# An antibody against a cupin domain, one trial at a time

The starting design is an antibody Fv set against a cupin type-2 domain-containing protein, or possibly one domain of it, from unclassified Acidobacteriota. All structures and effects on binding here come from computer prediction, not laboratory testing.

Target sequence: MMLLMRIDRWDVRRDGPLSEAALQRKLQALGYQVTARTYSSGSASPTCTDSKERIEAVVHGLVKVSIDGEAAILTAGDVVYVPRGAVRRVEVVGTNSAHCLEAVYQTDEDEVA

Starting design: VH: QVQLVQSGAEVKKPGSSVKVSCKASGGWFWLQTISWVRQAPGQGLEWMGWIRAVFSNKNYAQKFQGRVIITADESSNTAYMELNSLKSEDTAVYYCAKIHFYPPKDPNGPSIFTFDIWGQGTMVTVSS VL: DIVLTQTPLSLPVSLGDQASISCRSSQSLVRSDGDNALHWYLQKPGQSPKLLIYKASNRASGVPDRFSGSGSGTDFTLKISRVEAEDLGVYFCSQTLSLKRITFGAGTKLELK

Predicted starting complex, target first:
Amino acid sequence: MMLLMRIDRWDVRRDGPLSEAALQRKLQALGYQVTARTYSSGSASPTCTDSKERIEAVVHGLVKVSIDGEAAILTAGDVVYVPRGAVRRVEVVGTNSAHCLEAVYQTDEDEVA
Amino acid sequence: QVQLVQSGAEVKKPGSSVKVSCKASGGWFWLQTISWVRQAPGQGLEWMGWIRAVFSNKNYAQKFQGRVIITADESSNTAYMELNSLKSEDTAVYYCAKIHFYPPKDPNGPSIFTFDIWGQGTMVTVSS
Amino acid sequence: DIVLTQTPLSLPVSLGDQASISCRSSQSLVRSDGDNALHWYLQKPGQSPKLLIYKASNRASGVPDRFSGSGSGTDFTLKISRVEAEDLGVYFCSQTLSLKRITFGAGTKLELK
Repeated sequence: MMLLMRIDRWDVRRDGPLSEAALQRKLQALGYQVTARTYSSGSASPTCTDSKERIEAVVHGLVKVSIDGEAAILTAGDVVYVPRGAVRRVEVVGTNSAHCLEAVYQTDEDEVA
Repeated sequence: QVQLVQSGAEVKKPGSSVKVSCKASGGWFWLQTISWVRQAPGQGLEWMGWIRAVFSNKNYAQKFQGRVIITADESSNTAYMELNSLKSEDTAVYYCAKIHFYPPKDPNGPSIFTFDIWGQGTMVTVSS
Repeated sequence: DIVLTQTPLSLPVSLGDQASISCRSSQSLVRSDGDNALHWYLQKPGQSPKLLIYKASNRASGVPDRFSGSGSGTDFTLKISRVEAEDLGVYFCSQTLSLKRITFGAGTKLELK
């Protein structure tokens, strides 16, 4: 497998108590512009690509994130990195809504090595 | 809280190379931006470059372009700074530091950032 | 490059004195949103630099309130209301107007008379 999904998990010992505000602050300190999004039960994002790198972060609920044909199930405190140009889809799993943070890297300096 | 621990002091001959390591703790390493700053004895601070481990995004200060190579190893949570063609003028303490970004009120504006966490420094001595 | 000029380069004090350090920038450091990309660091003897003040006037976490920063545009000041022994060292201003061109002032050494 040439592409690995890059997933990190919130760790209370390391990161302190999980909250939407704490997760937002951490992503902002990493250089991301953060917006909240709630997905209704049974809903999914369109399959899409983006010229900007992103992070999908879960505040609560259960989502399946697909990136370039690979998928993972994420829950509260999980974040996944979405590379530039990757084909991405987010689906709510189960009967409850999901609340996520979508982060877009906001620096206007060149990000490519 | 991120902590940065650097490799030990080195003594080098002119014309050689040095590679200083900077191991990060505190998780989410590949999303961190690590900067390198040096300080010659009794002198001020001089920025060398930075790397963001994701896709090895990097930028070098003009003065060091062509002599410095900054890399990251995601599996070990370690950033590296390699300086080639060493001269006596390169004798300095070399620091790694983490960039902390502050969100702009205008989302289209450039970000402001600081070096909020610093490594302990690595003394590199270049002598004949 | 943006040049930061610090004055004085050496500031002898007695413990309990008030101290004031100036940083002047060759270009304005104010952003369109009113924030200034000017920061202060303290390097105590034998230690790495530590962030004291960010965006001209905000104290970093754990920094005592005897430290204050002020100024905007090209002229900035760091003040210490009552110097204590642990405040001795070298103070640097730094600007981060661009990710590609980060510069520091030459430093001000705060030392005992």

Numbering is sequential along each chain, and residues with no chain label belong to the target. Heavy-chain Trp28 and Leu31 rest on a hydrophobic patch around Leu30, while heavy-chain CDR-H3 lies across the helix end at Gln28 to Gly31. Heavy-chain Arg52 pairs with Glu53, and heavy-chain Glu74 with Arg6. Light-chain CDR-L3 meets the target's acidic tail. Each trial alters the parent sequence, meaning the best design so far.

## The heavy chain at the target helix

Heavy-chain His100 rests on Ala29, while heavy-chain Phe101 covers Ala29, Leu30 and Gly31. True or false: lysine in place of His100 with isoleucine in place of Phe101 would outperform the parent sequence? False, predicted binding is far weaker. Lysine still touches Ala29. Isoleucine keeps a backbone hydrogen bond to Ala29 but packs only against Gly31. Lost coverage may matter, though the changes cannot be separated.

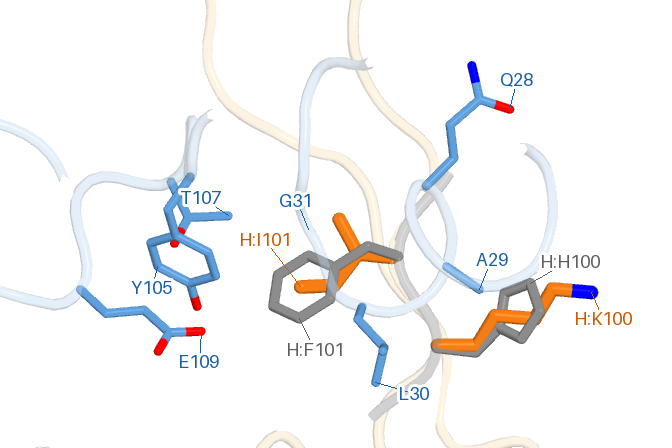
Lysine in place of heavy-chain His100 and isoleucine in place of heavy-chain Phe101 near Ala29, Leu30 and Gly31, with old side chains gray, new ones orange and target residues blue. These views use one predicted model apiece and draw its polar contacts as dashes; the discussion ignores those that don't recur across predictions.

Does leucine in place of heavy-chain Phe101 alone, over those same residues, strengthen binding? No, predicted binding falls sharply. Leucine retains the backbone bond and touches Leu30 and Gly31, but no longer packs on Ala29. A broad, flat ring probably covers this helix end better than a branched chain.

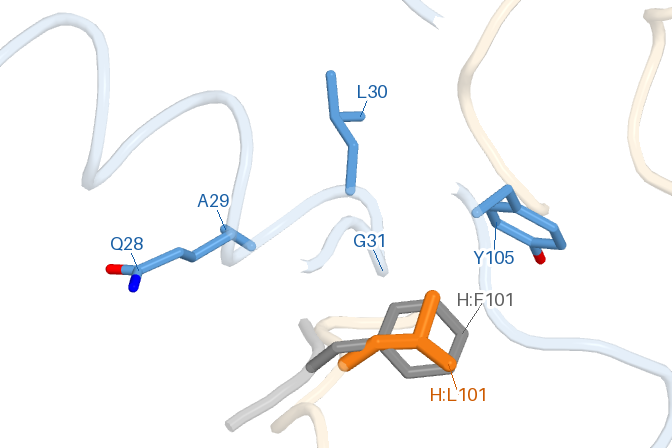
Leucine in place of heavy-chain Phe101, with Ala29, Leu30 and Gly31.

Heavy-chain Leu31 lies against Leu30 and Ile55. Assuming a variant with glutamate in place of this leucine were built, would it beat the parent sequence? Probably not; it is predicted to fall short. The antibody docks differently, with glutamate against Lys26 and near the like-charged Asp15. A charge likely suits the original oily patch poorly.

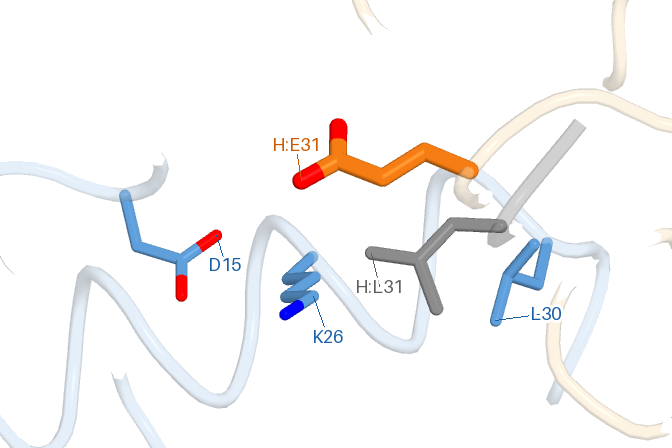
Glutamate in place of heavy-chain Leu31, with the old binder laid onto the new pose near Asp15, Lys26 and Leu30.

## The CDR3 loops and the acidic tail

Light-chain Lys100 only grazes Glu109. True or false: isoleucine in place of this lysine would improve binding? False, it is predicted to underperform. Isoleucine makes no lasting target contact, although the heavy-chain Pro107 backbone gains a hydrogen bond to Gln33. Removing positive charge beside an acidic tail is a plausible cost.

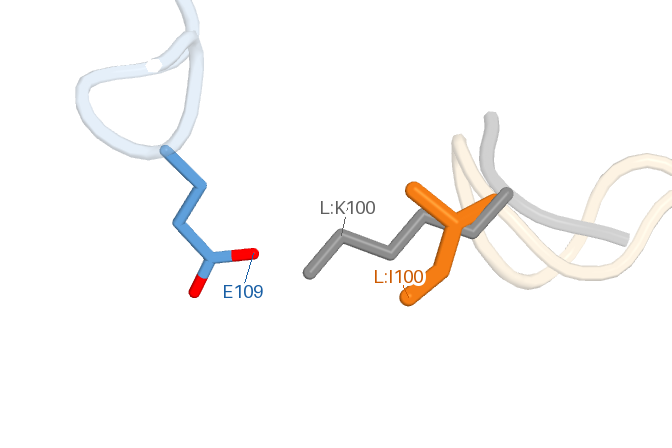
Isoleucine in place of light-chain Lys100, with Glu109.

Does valine in place of the same light-chain Lys100, at the edge of Glu109, bring stronger binding? No, modelled binding weakens. Valine just brushes Asp110, and a new hydrogen bond from heavy-chain Trp30 to Asp8 does not make up the difference. Again, lost charge may be responsible.

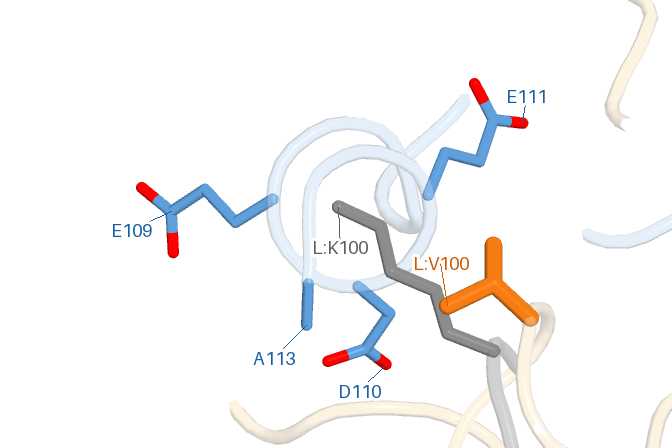
Valine in place of light-chain Lys100, with Glu109, Asp110 and Glu111.

Heavy-chain Gly109 has no steady contact with the target. Would a variant built with tyrosine in place of this glycine beat the parent sequence? Most likely, yes; predicted binding improves, and the change is kept. Tyrosine hardly reaches Gln106, while heavy-chain Trp30 gains its bond to Asp8. That bond also appears with the valine change, so the contacts do not explain the gain.

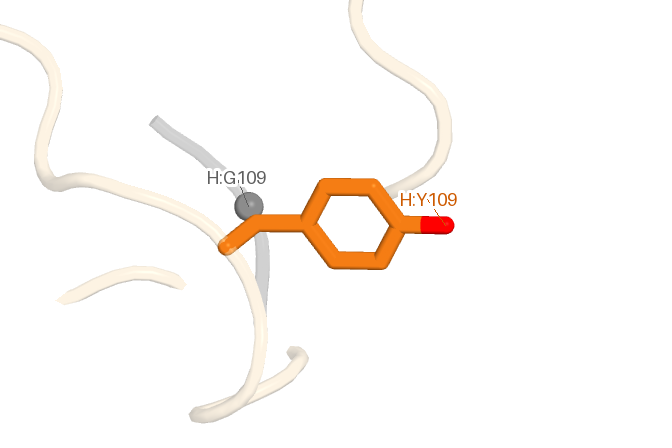
Tyrosine in place of heavy-chain Gly109, with no target residue close enough to be drawn.

Heavy-chain Ser111 now lightly touches Gln106. True or false: proline in place of this serine would outperform the parent sequence? False, the two are predicted to roughly tie, so serine stays. Proline packs against Gln106, suggesting that the loop tolerates a rigid residue here without profiting.

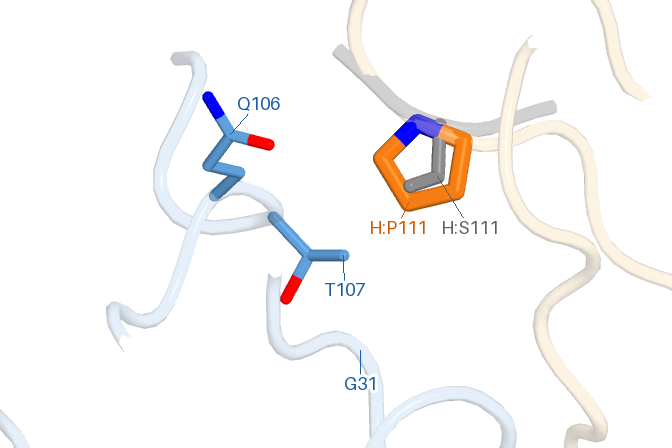
Proline in place of heavy-chain Ser111, with Gln106 and Thr107.

Light-chain Leu99 now leans on Glu111. Does methionine in place of this leucine strengthen binding? Yes, stronger binding is predicted, and methionine is carried forward. It only skims Thr107 and Asp108, but the backbones of heavy-chain Pro107 and Asn108 gain hydrogen bonds to Gln106, and heavy-chain Leu31 reaches Tyr81. A flexible, unbranched side chain may let the tail settle against CDR-H3.

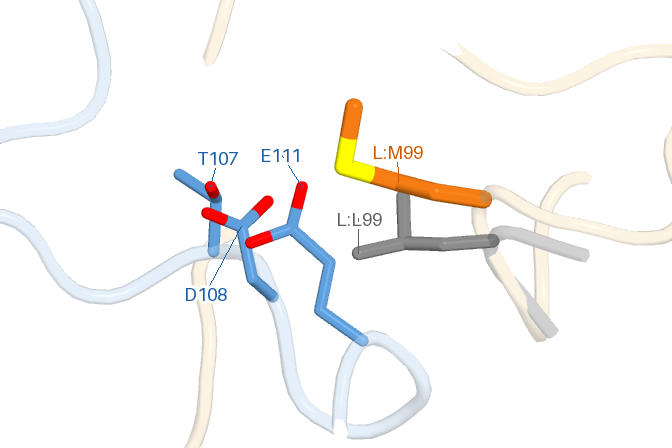
Methionine in place of light-chain Leu99, with Thr107, Asp108 and Glu111.

## The rim of the helix

Heavy-chain Gln32 makes only slight contact with Leu30. If a variant with tyrosine in place of this glutamine were built, would it bind better? Probably not; predictions put them about even, and glutamine stays. The ring packs on Leu30, but extra coverage of a residue already well surrounded apparently adds little.

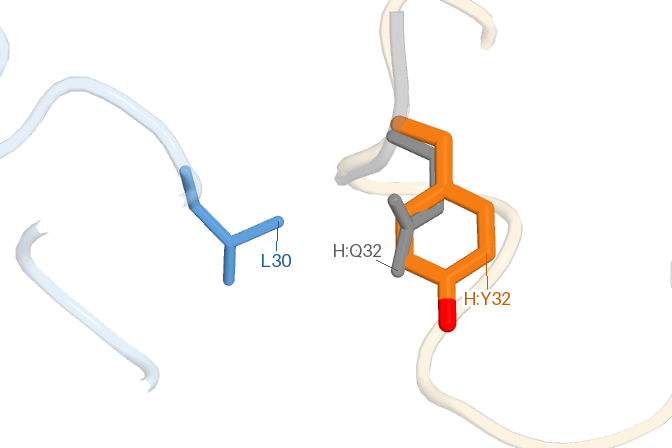
Tyrosine in place of heavy-chain Gln32, with Leu30.

Heavy-chain Pro103 rests on Gln28. True or false: threonine in place of this proline would outperform the parent sequence? False, the modelled result is about level, so proline remains. Threonine scarcely meets Gln28, and neighbouring contacts shuffle: the heavy-chain Pro107 backbone trades Gln106 for Gln33. Gains and losses may cancel.

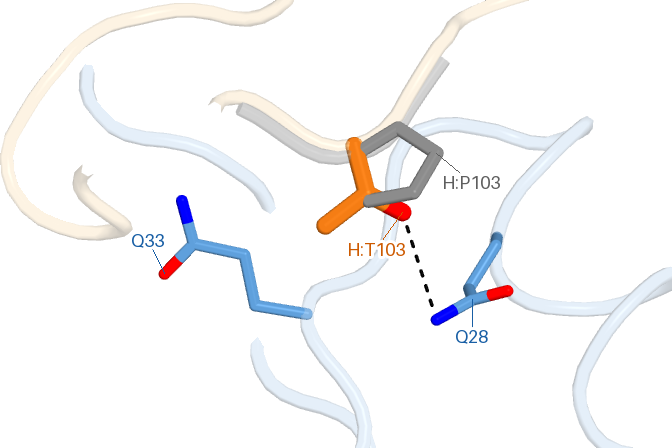
Threonine in place of heavy-chain Pro103, with Gln28 and Gln33.

## The tail and the surrounding loops

Heavy-chain Gln32 grazes Leu30, and heavy-chain Pro110 sits on Thr107. Does phenylalanine in place of Gln32, with aspartate in place of Pro110, strengthen binding? No, predicted binding weakens. Phenylalanine packs on Leu30. Aspartate bonds to the Asp108 backbone but lies near that residue's negative charge, and heavy-chain Ser111 loses hydrogen bonds to Gln33 and Gln106. Since a similar ring at heavy-chain position 32 is neutral, aspartate is the likelier cause, though it is not tested alone.

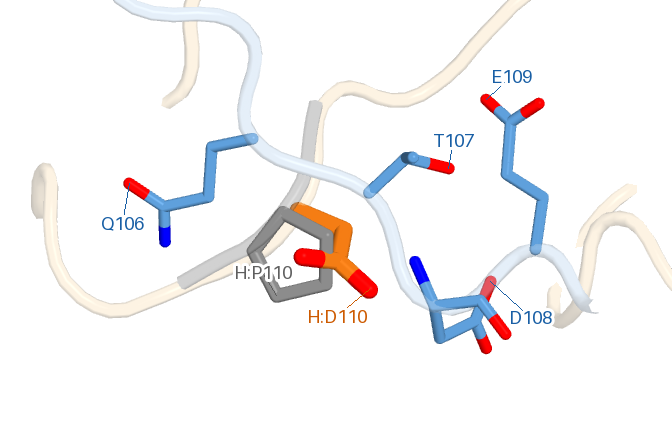
Aspartate in place of heavy-chain Pro110, with Gln106, Thr107 and Asp108.

Light-chain Met99 skims Thr107 and Asp108. Would a variant built with tyrosine in place of this methionine beat the parent sequence? Probably not; it is expected to bind less well. Tyrosine packs on Asp108 and bonds to it through its own backbone, but heavy-chain Phe101 loses Thr107 and heavy-chain Ser111 loses its backbone bond with Gln106. The bulky ring may draw the tail away from CDR-H3.

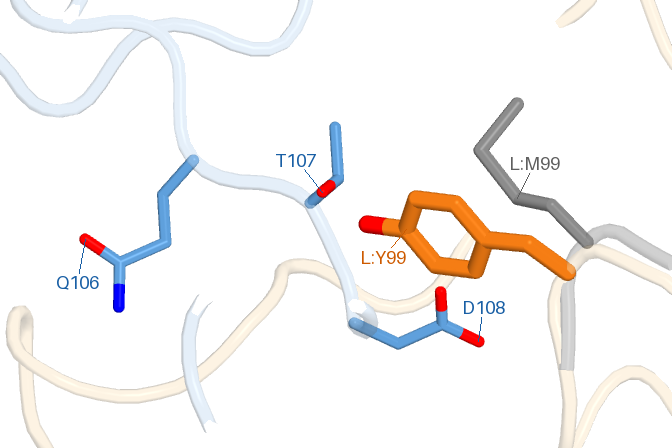
Tyrosine in place of light-chain Met99, with Gln106, Thr107 and Asp108.

Heavy-chain Gln32 brushes Leu30, while heavy-chain Phe101 spans the helix end and Thr107. True or false: tryptophan in place of Gln32 with lysine in place of Phe101 would outperform the parent sequence? False, it is predicted to underperform. Tryptophan hardly touches Leu30. Lysine gains a hydrogen bond to Tyr105 and a salt bridge to Glu111, but gives up packing on Ala29 and Thr107. This fits a need for the phenyl ring, although tryptophan may contribute.

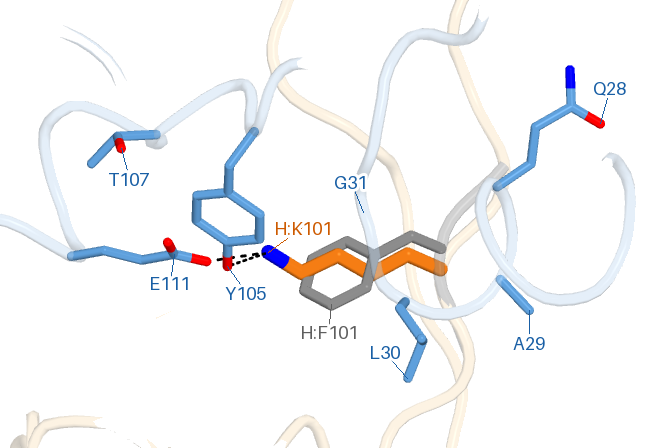
Lysine in place of heavy-chain Phe101, with Ala29, Tyr105, Thr107 and Glu111.

Heavy-chain Phe55 lies on Tyr81, and light-chain Lys100 grazes Asp110 to Val112. Does threonine in place of Phe55, with arginine in place of Lys100, strengthen binding? Yes, predicted binding improves, and both changes are kept. Threonine lightly touches Glu53, Tyr81 and Glu109, while arginine hydrogen-bonds to the Glu111 backbone. Heavy-chain Trp28 also gains a bond to the Arg9 backbone. Arginine keeps the charge and offers more hydrogen-bond donors, which may help, but neither change can be credited alone.

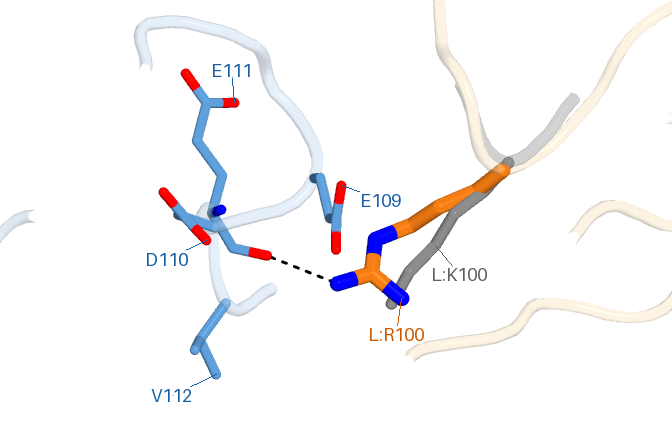
Arginine in place of light-chain Lys100, with Asp110, Glu111 and Val112.

Heavy-chain Gly27 barely meets Arg14, while light-chain Met99 now packs on Asp108 and Glu109, its backbone bonded to Asp108. Would a variant with tyrosine in place of Gly27 and histidine in place of Met99 bind better? Probably not; the prediction is weaker binding. Tyrosine grazes Arg14 and Asp15, and histidine packs on Thr107 and Asp108 without the backbone bond. Heavy-chain Trp28 and Ser111 lose bonds to the Arg9 and Gln106 backbones, respectively. Either change could be responsible.

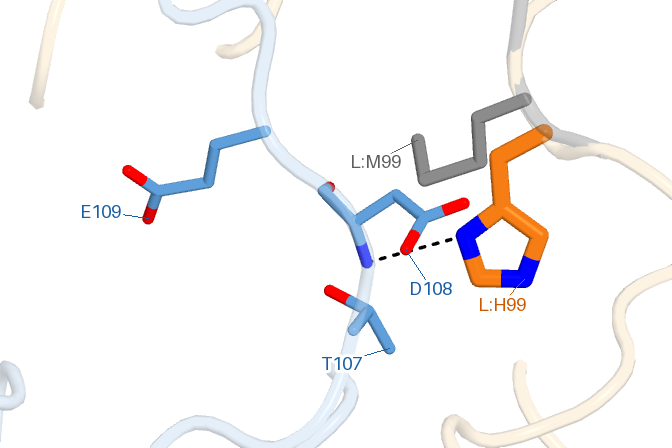
Histidine in place of light-chain Met99, with Thr107, Asp108 and Glu109.

## What this target wants

The best design carries heavy-chain Thr55 and Tyr109 with light-chain Met99 and Arg100. It is predicted to bind far better than the start, with a confidently modelled interface.

Final design: VH: QVQLVQSGAEVKKPGSSVKVSCKASGGWFWLQTISWVRQAPGQGLEWMGWIRAVTSNKNYAQKFQGRVIITADESSNTAYMELNSLKSEDTAVYYCAKIHFYPPKDPNYPSIFTFDIWGQGTMVTVSS VL: DIVLTQTPLSLPVSLGDQASISCRSSQSLVRSDGDNALHWYLQKPGQSPKLLIYKASNRASGVPDRFSGSGSGTDFTLKISRVEAEDLGVYFCSQTLSMRRITFGAGTKLELK

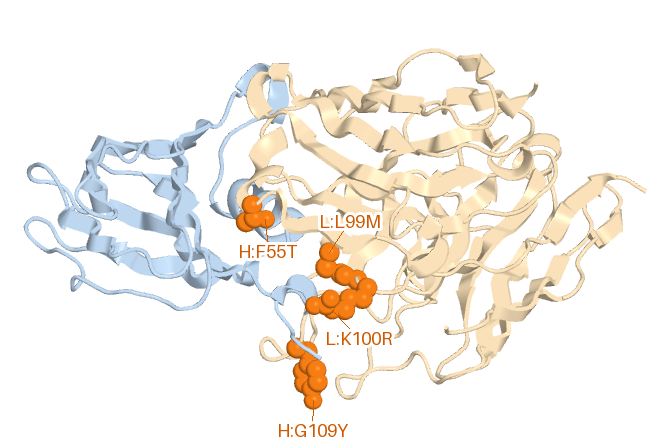
The whole final complex, with the target pale blue, the binder pale orange and side chains that differ from the start as orange spheres.

The predictions favor phenylalanine at heavy-chain position 101, covering Ala29 to Gly31, and a hydrophobic residue at heavy-chain position 31, against Leu30 and Ile55. Heavy-chain Trp28 and Trp30 around Asp8, Arg52 at Glu53 and Glu109, and Glu74 at Arg6 also carry the modelled interface, though none is varied here.

Along the tail, the predictions favor flexible methionine at light-chain position 99, a long positive side chain at light-chain position 100, and a CDR-H3 that stays close to Gln106 and Thr107. Tyrosine at heavy-chain position 109 helps for unclear reasons. They disfavor losing the heavy-chain Phe101 ring, putting rings at light-chain position 99, and placing acids in the hydrophobic patch or, less certainly, beside Asp108. A new local contact is no assurance of better predicted binding, especially when it displaces contacts nearby.